Interviewer: The target is phosphoribosyl-AMP cyclohydrolase, a histidine biosynthesis enzyme, from Geodia barretti, though this sequence may be just one domain of it. The binder is a nanobody.

Target: MKILSELKYDRDGLVAAVIQDETNNEILMVGYMNTEAIRETLNAGRVCFWSRSRQKLWIKGETSGHTQTVKSIAVDCDGDALLIKG

Starting nanobody: DVQLVESGGGLVQAGGSLGLSCAASGTISSSNIMGWYRQAPGKQREMVATSEGVDKIYYADSAKGRFTISRDNAKNTVYLQMNSLKPEDTAVYYCNYIKPESEYKLKFYWGQGTQVTVSS

Predicted structure:
């Protein structure tokens, strides 16, 4: 996907991801994604973050079964953050 | 502007087979990603299989060797052949289509789902 090839990752290889409710625009979460987390989000259709402290992927709500189903992904104009509506 | 309609779900005995289909209507591209996901009661929605065009196919570990995704681009349809079904395959199965809406935005379309129930 061309949209994702121009992201500006920080020095740890991460971009900020803001998760917003698609119906009311409330901010649900802010997290970080590396390239693997972004690919998993695209392929799995649910929001997947990277945890610096655990050094692994994680999915909000995976224990409760209330994961965020992705409705859209947008890149901010500076290319250093993602807005994901779910 | 894209609608996805799943069909083929139903009740089947363990060890049996079931074929799902998902027909897409509206403006779609055969090079974009379509796929199958499932959600069992009390569980998170998970990928089962995805296809980017005809040559980039991915399976979840739980599906490998038992399920086959295929795509008929002339009909804008993606299929999931499920063999050797187990009770743990019981779930609502959803079709997905990912469309580039602009150079900066991807939009995800989801079907309404089709129930698959595998009895022991």
């Amino acid at each position: 996907m061309k949209i994702l090839s121009e992201l500006k990752y920080d020095r740890d290889g991460l971009v900020a991801a803001v998760i917003q409710d698609e119906t009311n625009n409330e901010i649900l979460m802010v997290g970080y994604m590396n390239t693997e987390a972004i690919r998993e989000t695209l392929n799995a259709g649910r929001v997947c973050f990277w945890s610096r402290s655990r050094q692994k992927l994680w999915i909000k709500g995976e224990t409760s079964g209330h994961t965020q189903t992705v409705k859209s992904i947008a890149v901010d104009c500076d290319g250093d953050a993602l807005l994901i509506k779910g | 502007d894209v609608q996805l309609v799943e069909s083929g779900g139903g009740l089947v005995q363990a060890g049996g087979s079931l074929g799902l289909s998902c027909a897409a209507s509206g403006t779609i591209s055969s090079s974009n990603i379509m796929g199958w996901y499932r959600q069992a009661p009390g569980k998170q929605r998970e990928m089962v299989a995805t296809s980017e065009g005809v040559d980039k196919i991915y399976y979840a570990d739980s599906a490998k060797g038992r399920f086959t995704i295929s795509r008929d681009n002339a009909k804008n349809t993606v299929y999931l052949q499920m063999n050797s079904l187990k009770p743990e395959d019981t779930a609502v199965y959803y079709c997905n289509y990912i469309k580039p809406e602009s150079e900066y935005k991807l939009k995800f379309y989801w079907g309404q789902g089709t129930q698959v129930t595998v009895s022991s």

Where does it sit?

Designer: Along a target strand, Lys71 to Val75, and beside a helix carrying Leu42 and Asn43. The binder's Tyr104, Leu106 and Phe108, in its CDR3 loop, hydrogen-bond backbone to backbone with the target's Val75, Ile73 and Lys71, respectively. Numbering runs sequentially along each chain, with no antibody scheme. Every structure and outcome here is a computed prediction, and none is a laboratory measurement.

Interviewer: Each design adds binder mutations to the parent, the best design so far. What do I98Y, E103D and Y104P do in CDR3?

Designer: The design ranks lower, and cannot be placed reliably on the target. In the parent, Ile98 rests on the target's Leu42 and Glu103 grazes its Ile3. Proline lacks a backbone NH, so it might disrupt the pairing of position 104 with Val75.

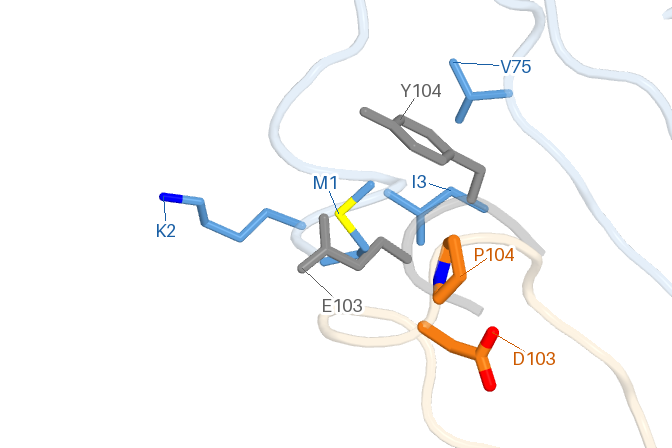
Binder mutations Y104P and E103D near target Met1, Lys2, Ile3 and Val75, with old side chains gray, new ones orange and target residues blue. Throughout, dashed lines are the polar contacts of just the one model drawn; some don't hold up in repeat predictions, and the text doesn't count them.

Interviewer: And Y104V with F108M?

Designer: The modelled interface deteriorates, leaving no dependable pose. Both positions pair with the target strand, and Phe108 also covers the target's Leu42, Val70 and Ile73. Flexible methionine may fill that greasy patch less well, but either mutation could be responsible.

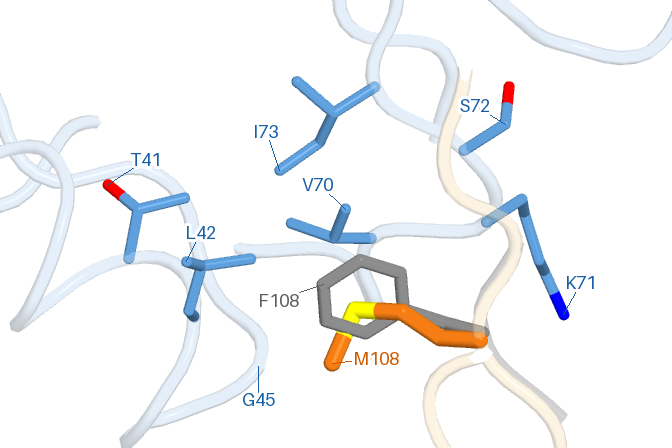
F108M beside target Leu42, Val70, Lys71 and Ile73.

Interviewer: What about larger rings, with Y104W and L106F?

Designer: This ranks lower, with its placement uncertain. The parent's Leu106 nestles against the target's Met1 and Ile3, where a rigid ring might not fit. The bulkier tryptophan is also a suspect.

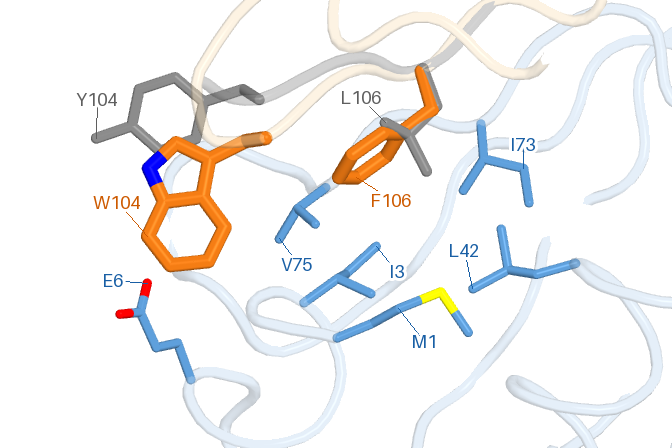
L106F and Y104W near target Met1, Ile3, Ile73 and Val75.

Interviewer: Suppose L106F comes with E103L instead?

Designer: Again the design ranks lower and has no trustworthy pose. Glu103 only brushes the target's Ile3, so suspicion leans toward the shared phenylalanine, though it never appears alone.

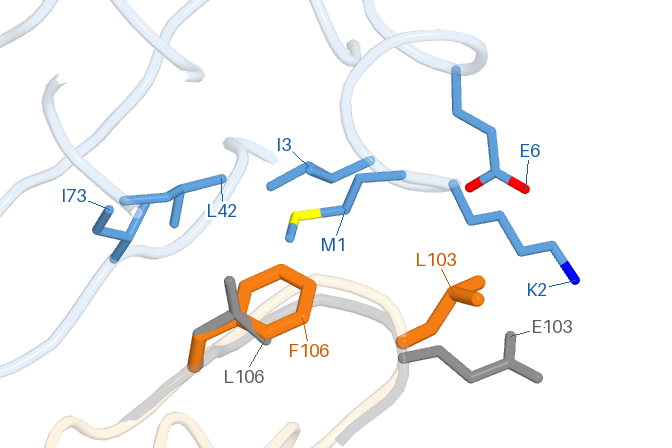
L106F and E103L near target Met1, Ile3 and Ile73.

Interviewer: How do P100W and K105V fare?

Designer: The modelled interface deteriorates, and the binder's position becomes unclear. Pro100 originally lies against the target's Met1, and Lys105 against its Ala74. Trading a compact proline for tryptophan could reshape CDR3, but the contacts don't reveal the cause.

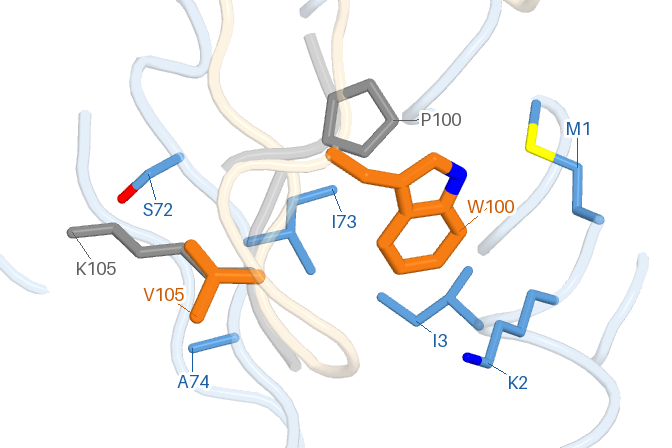
K105V and P100W near target Met1, Ser72 and Ala74.

Interviewer: What happens with E103D, K107V and F108M?

Designer: The ranking is about level, so the parent stays. Positions 103 and 107 remain peripheral. Met108 keeps the backbone bond to the target's Lys71 and touches Gly45 and Val70, giving up Leu42 and Ile73. The binder's Tyr37 gains a hydrogen bond, while its Trp110 loses one. Since E103D and F108M are tolerated here, their earlier partners look more suspect.

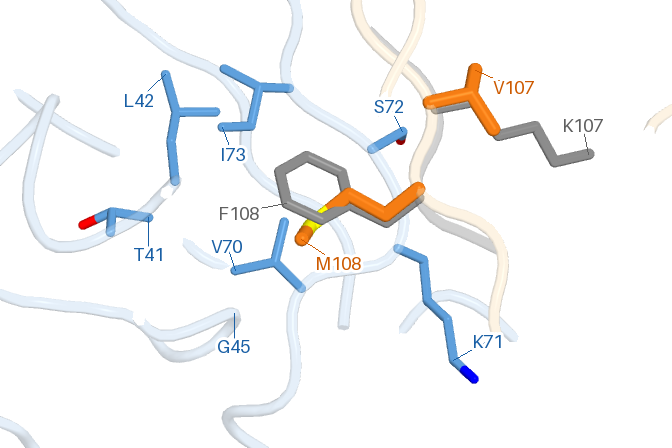
F108M and K107V beside target Gly45, Val70, Lys71 and Ser72.

Interviewer: And T50S in CDR2, with I98V and F108Y?

Designer: It ranks much the same and isn't kept. Tyr108 preserves phenylalanine's packing and adds a hydrogen bond to the backbone of the target's Leu42. The smaller Ser50 and Val98 lose touch with Asn43 and Leu42, respectively, so gains and losses may cancel.

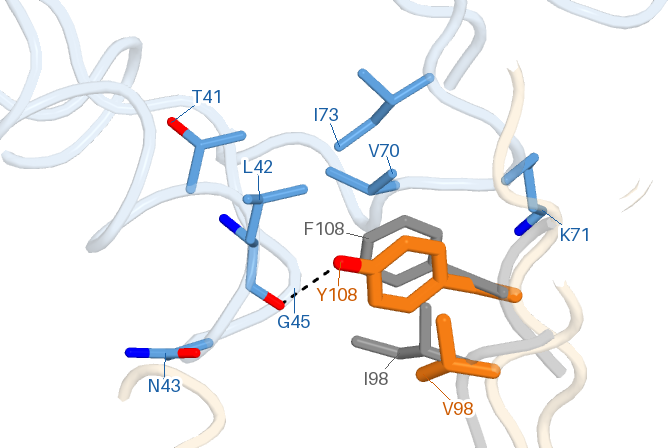
F108Y and I98V near target Leu42, Asn43, Val70 and Ile73.

Interviewer: What comes of L106E with F108L?

Designer: A lower rank, and no convincing pose. Glutamate brings a charge to where leucine meets the target's nonpolar Met1 and Ile3, which is probably costly. Leu108 also offers less surface than the ring it replaces.

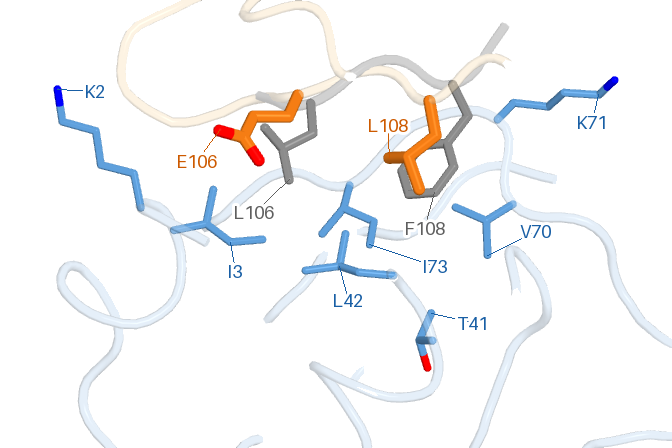
F108L and L106E near target Ile3, Leu42, Val70 and Ile73.

Interviewer: How about I98D with L106F?

Designer: The modelled interface deteriorates, with no reliable placement. Aspartate is an unlikely partner for the target's Leu42, which Ile98 normally touches, and Phe106 may again crowd the space by Met1 and Ile3.

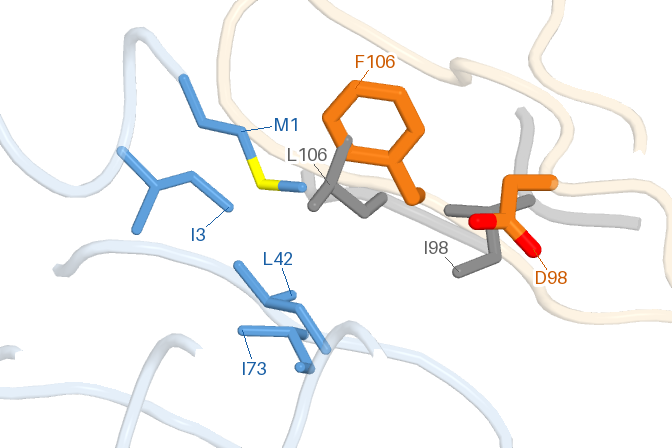
L106F and I98D near target Met1, Ile3, Leu42 and Ile73.

Interviewer: And K105M with L106V?

Designer: The rank hardly moves, and the parent stands. Met105 touches the target's Ser72 as well as Ala74. Val106 retains Met1, Ile3 and the backbone bond to Ile73, and now leans on Ile73 too. A compact aliphatic side chain seems acceptable there.

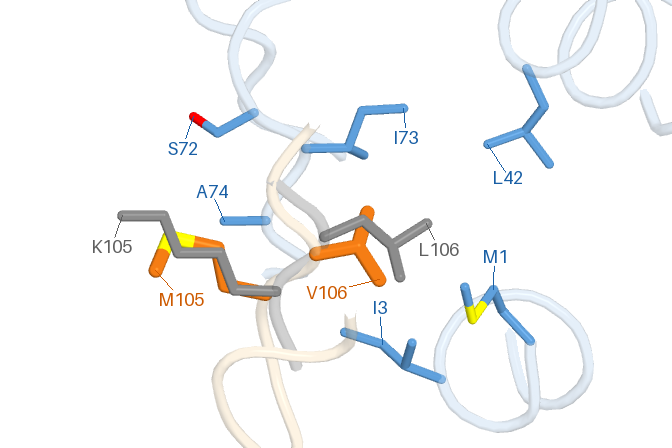
L106V and K105M beside target Met1, Ile3, Ser72, Ile73 and Ala74.

Interviewer: What do Y104N, L106K and F108Y give?

Designer: A design that ranks lower and finds no settled pose. All three positions pair with the target strand. Tyr108 is tolerated in another design, which points toward Asn104 or toward lysine's charge beside the target's Met1 and Ile3.

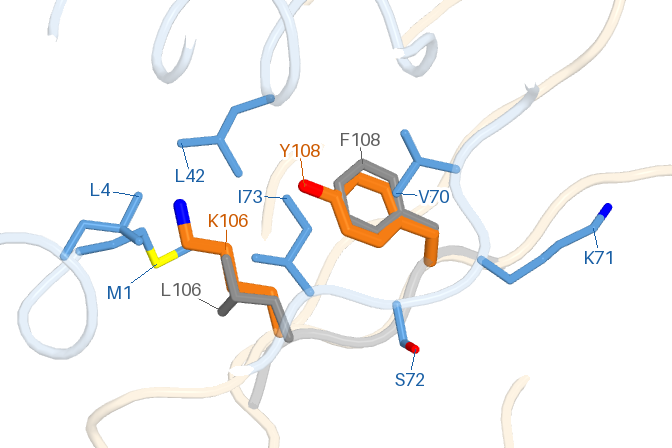
F108Y and L106K, laid onto the parent's pose, near target Met1, Leu42, Val70 and Ile73.

Interviewer: What about I33M in CDR1, with Y104R?

Designer: The modelled interface improves, and this becomes the parent. Ile33 only skims the target's Asn43, whereas Met33 reaches its Met1. Arg104 keeps tyrosine's backbone bond to Val75 and adds packing against Val75 and Cys77. Both long, flexible side chains find new surface, so the credit can't be divided.

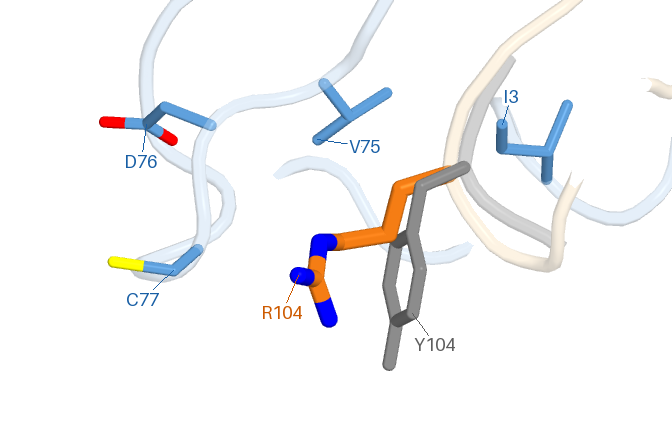
Y104R beside target Ile3, Val75, Asp76 and Cys77.

Interviewer: On that parent, how do E103P and K105Y do?

Designer: The design ranks higher, and both mutations carry forward. Tyr105 spreads over the target's Ser72 and Ala74, where lysine covers only Ala74. Pro103 lightly touches Ile3 and now Glu6; it may stiffen the loop, or help by removing a negative charge near Glu6. The binder's Leu106 does slip off Met1.

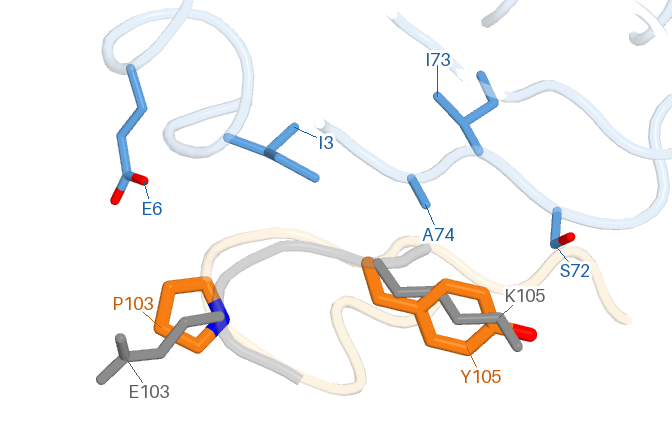
K105Y and E103P near target Ile3, Glu6, Ser72 and Ala74.

Interviewer: And I98E with P103W?

Designer: That ranks far lower. Glu98 scarcely reaches the target's Leu42, losing isoleucine's packing, and Trp103 gains nothing over proline. The binder's Arg104 also loses a salt bridge that it makes to the target's Glu6 in the parent, perhaps because the loop shifts.

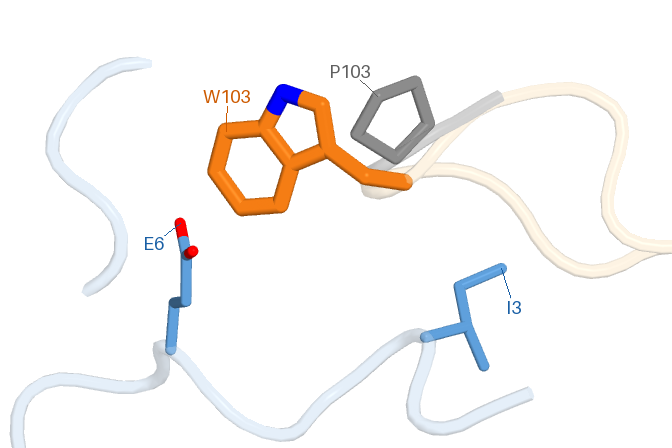
P103W near target Ile3 and Glu6.

Interviewer: What follows from E52P in CDR2, with P100E and K107Q?

Designer: The modelled interface improves greatly, making this the parent. Pro100 has no lasting contact by this stage, but Glu100 lies against the target's Met1 and hydrogen-bonds to the Lys2 backbone. Gln107 turns lysine's glancing contact into a hydrogen bond with the Lys71 backbone. Pro52 gives up a faint touch on Met1, yet nearby Val54 of the binder now meets the target's Arg39, Leu42 and Asn43. Proline may reshape CDR2, though no mutation's share is isolated.

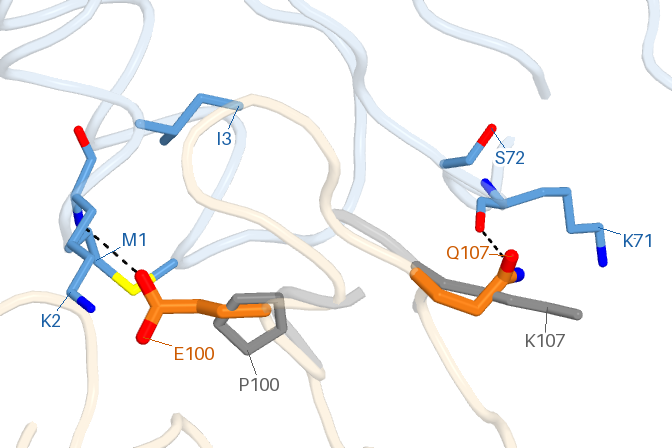
P100E and K107Q beside target Met1, Lys2, Lys71 and Ser72.

Interviewer: How about Y58A in CDR2, with R104F?

Designer: It ranks lower. Ala58 loses tyrosine's contact with the target's Asn43. Phe104 still pairs with Val75 and rests on Glu6, but it cannot reproduce arginine's salt bridge to Glu6 or its hydrogen bonds to the backbone of Asp76 and Cys77. Packing alone seems a poor substitute.

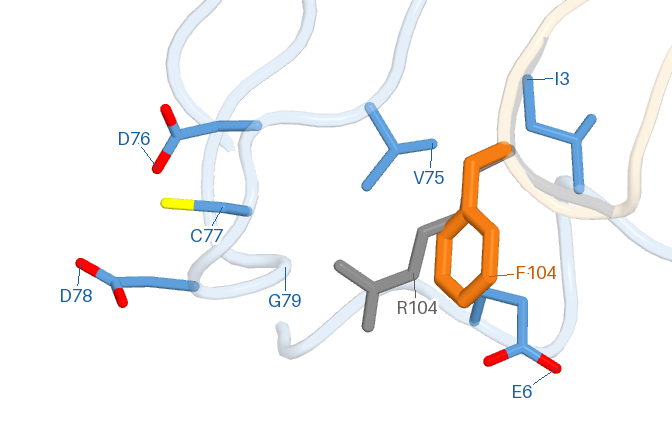
R104F beside target Glu6, Val75, Asp76 and Cys77.

Interviewer: And V54I with R104S?

Designer: The modelled interface deteriorates sharply. Ile54 trades packing on the target's Asn43 for Met1 and keeps its backbone bond. Short Ser104 holds Val75 but loses Glu6, Asp76 and Cys77, which looks like the larger cost. In the binder's framework, Gln44 also loses its hydrogen bonds to the target's Arg46 and Glu62.

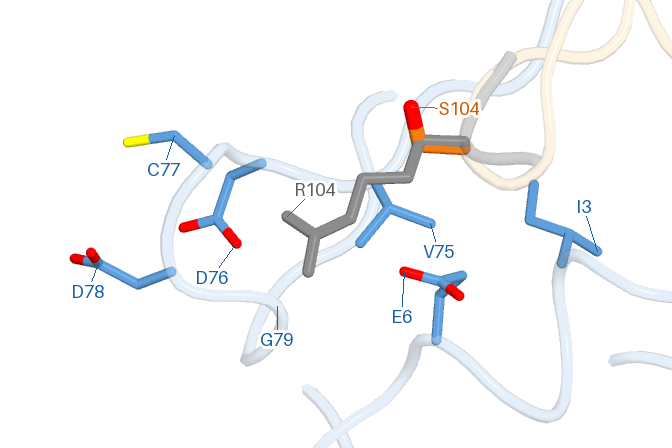
R104S beside target Glu6, Val75, Asp76 and Cys77.

Interviewer: What do M33L, K56N and Y58N do?

Designer: This design ranks lower. In the parent, Met33 spans the target's Met1, Leu42 and Asn43, and Tyr58 leans on Asn43. Neither shorter replacement keeps a stable contact, and position 56 has none before or after. Lost reach is the likely explanation.

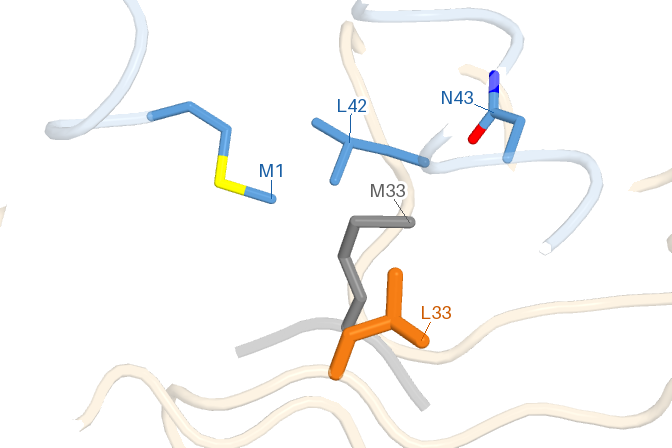
M33L near target Met1, Leu42 and Asn43.

Interviewer: Which design is best overall?

Designer: The one carrying I33M, E52P, P100E, E103P, Y104R, K105Y and K107Q. It ranks far higher than the start and its interface is confidently predicted, though whether it really binds is unknown.

Final nanobody: DVQLVESGGGLVQAGGSLGLSCAASGTISSSNMMGWYRQAPGKQREMVATSPGVDKIYYADSAKGRFTISRDNAKNTVYLQMNSLKPEDTAVYYCNYIKEESPRYLQFYWGQGTQVTVSS

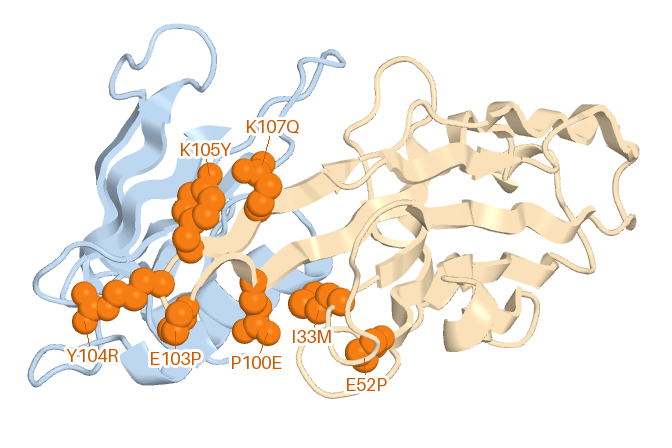
The final complex, with the target pale blue, the binder pale orange and side chains that differ from the start as orange spheres.

Interviewer: So what does this target want from a binder?

Designer: The predictions favor a CDR3 that pairs with the target strand through binder positions 104, 106 and 108. At 104 they prefer arginine, which reaches the target's Glu6 and the backbone of Asp76 and Cys77. Position 106 suits leucine or valine against Met1, Ile3 and Ile73. Position 108 takes phenylalanine or tyrosine over Val70 and Ile73, with methionine tolerated.

Around that core, the favored binder has Tyr105 across the target's Ser72 and Ala74, Glu100 and Gln107 bonding to target backbone, and prolines at 52 and 103. Its Met33, Val54 and Tyr58 cover the helix around Asn43, and its Asp55 forms a salt bridge with Arg39. Framework residues Tyr37, Gln44 and Trp110 add hydrogen bonds.

The predictions argue against a charge or phenylalanine at 106, an acid or tyrosine at 98, replacing Arg104, and shortening the side chains at 33 and 58. Because the mutations always come in groups, each of these preferences is an inference.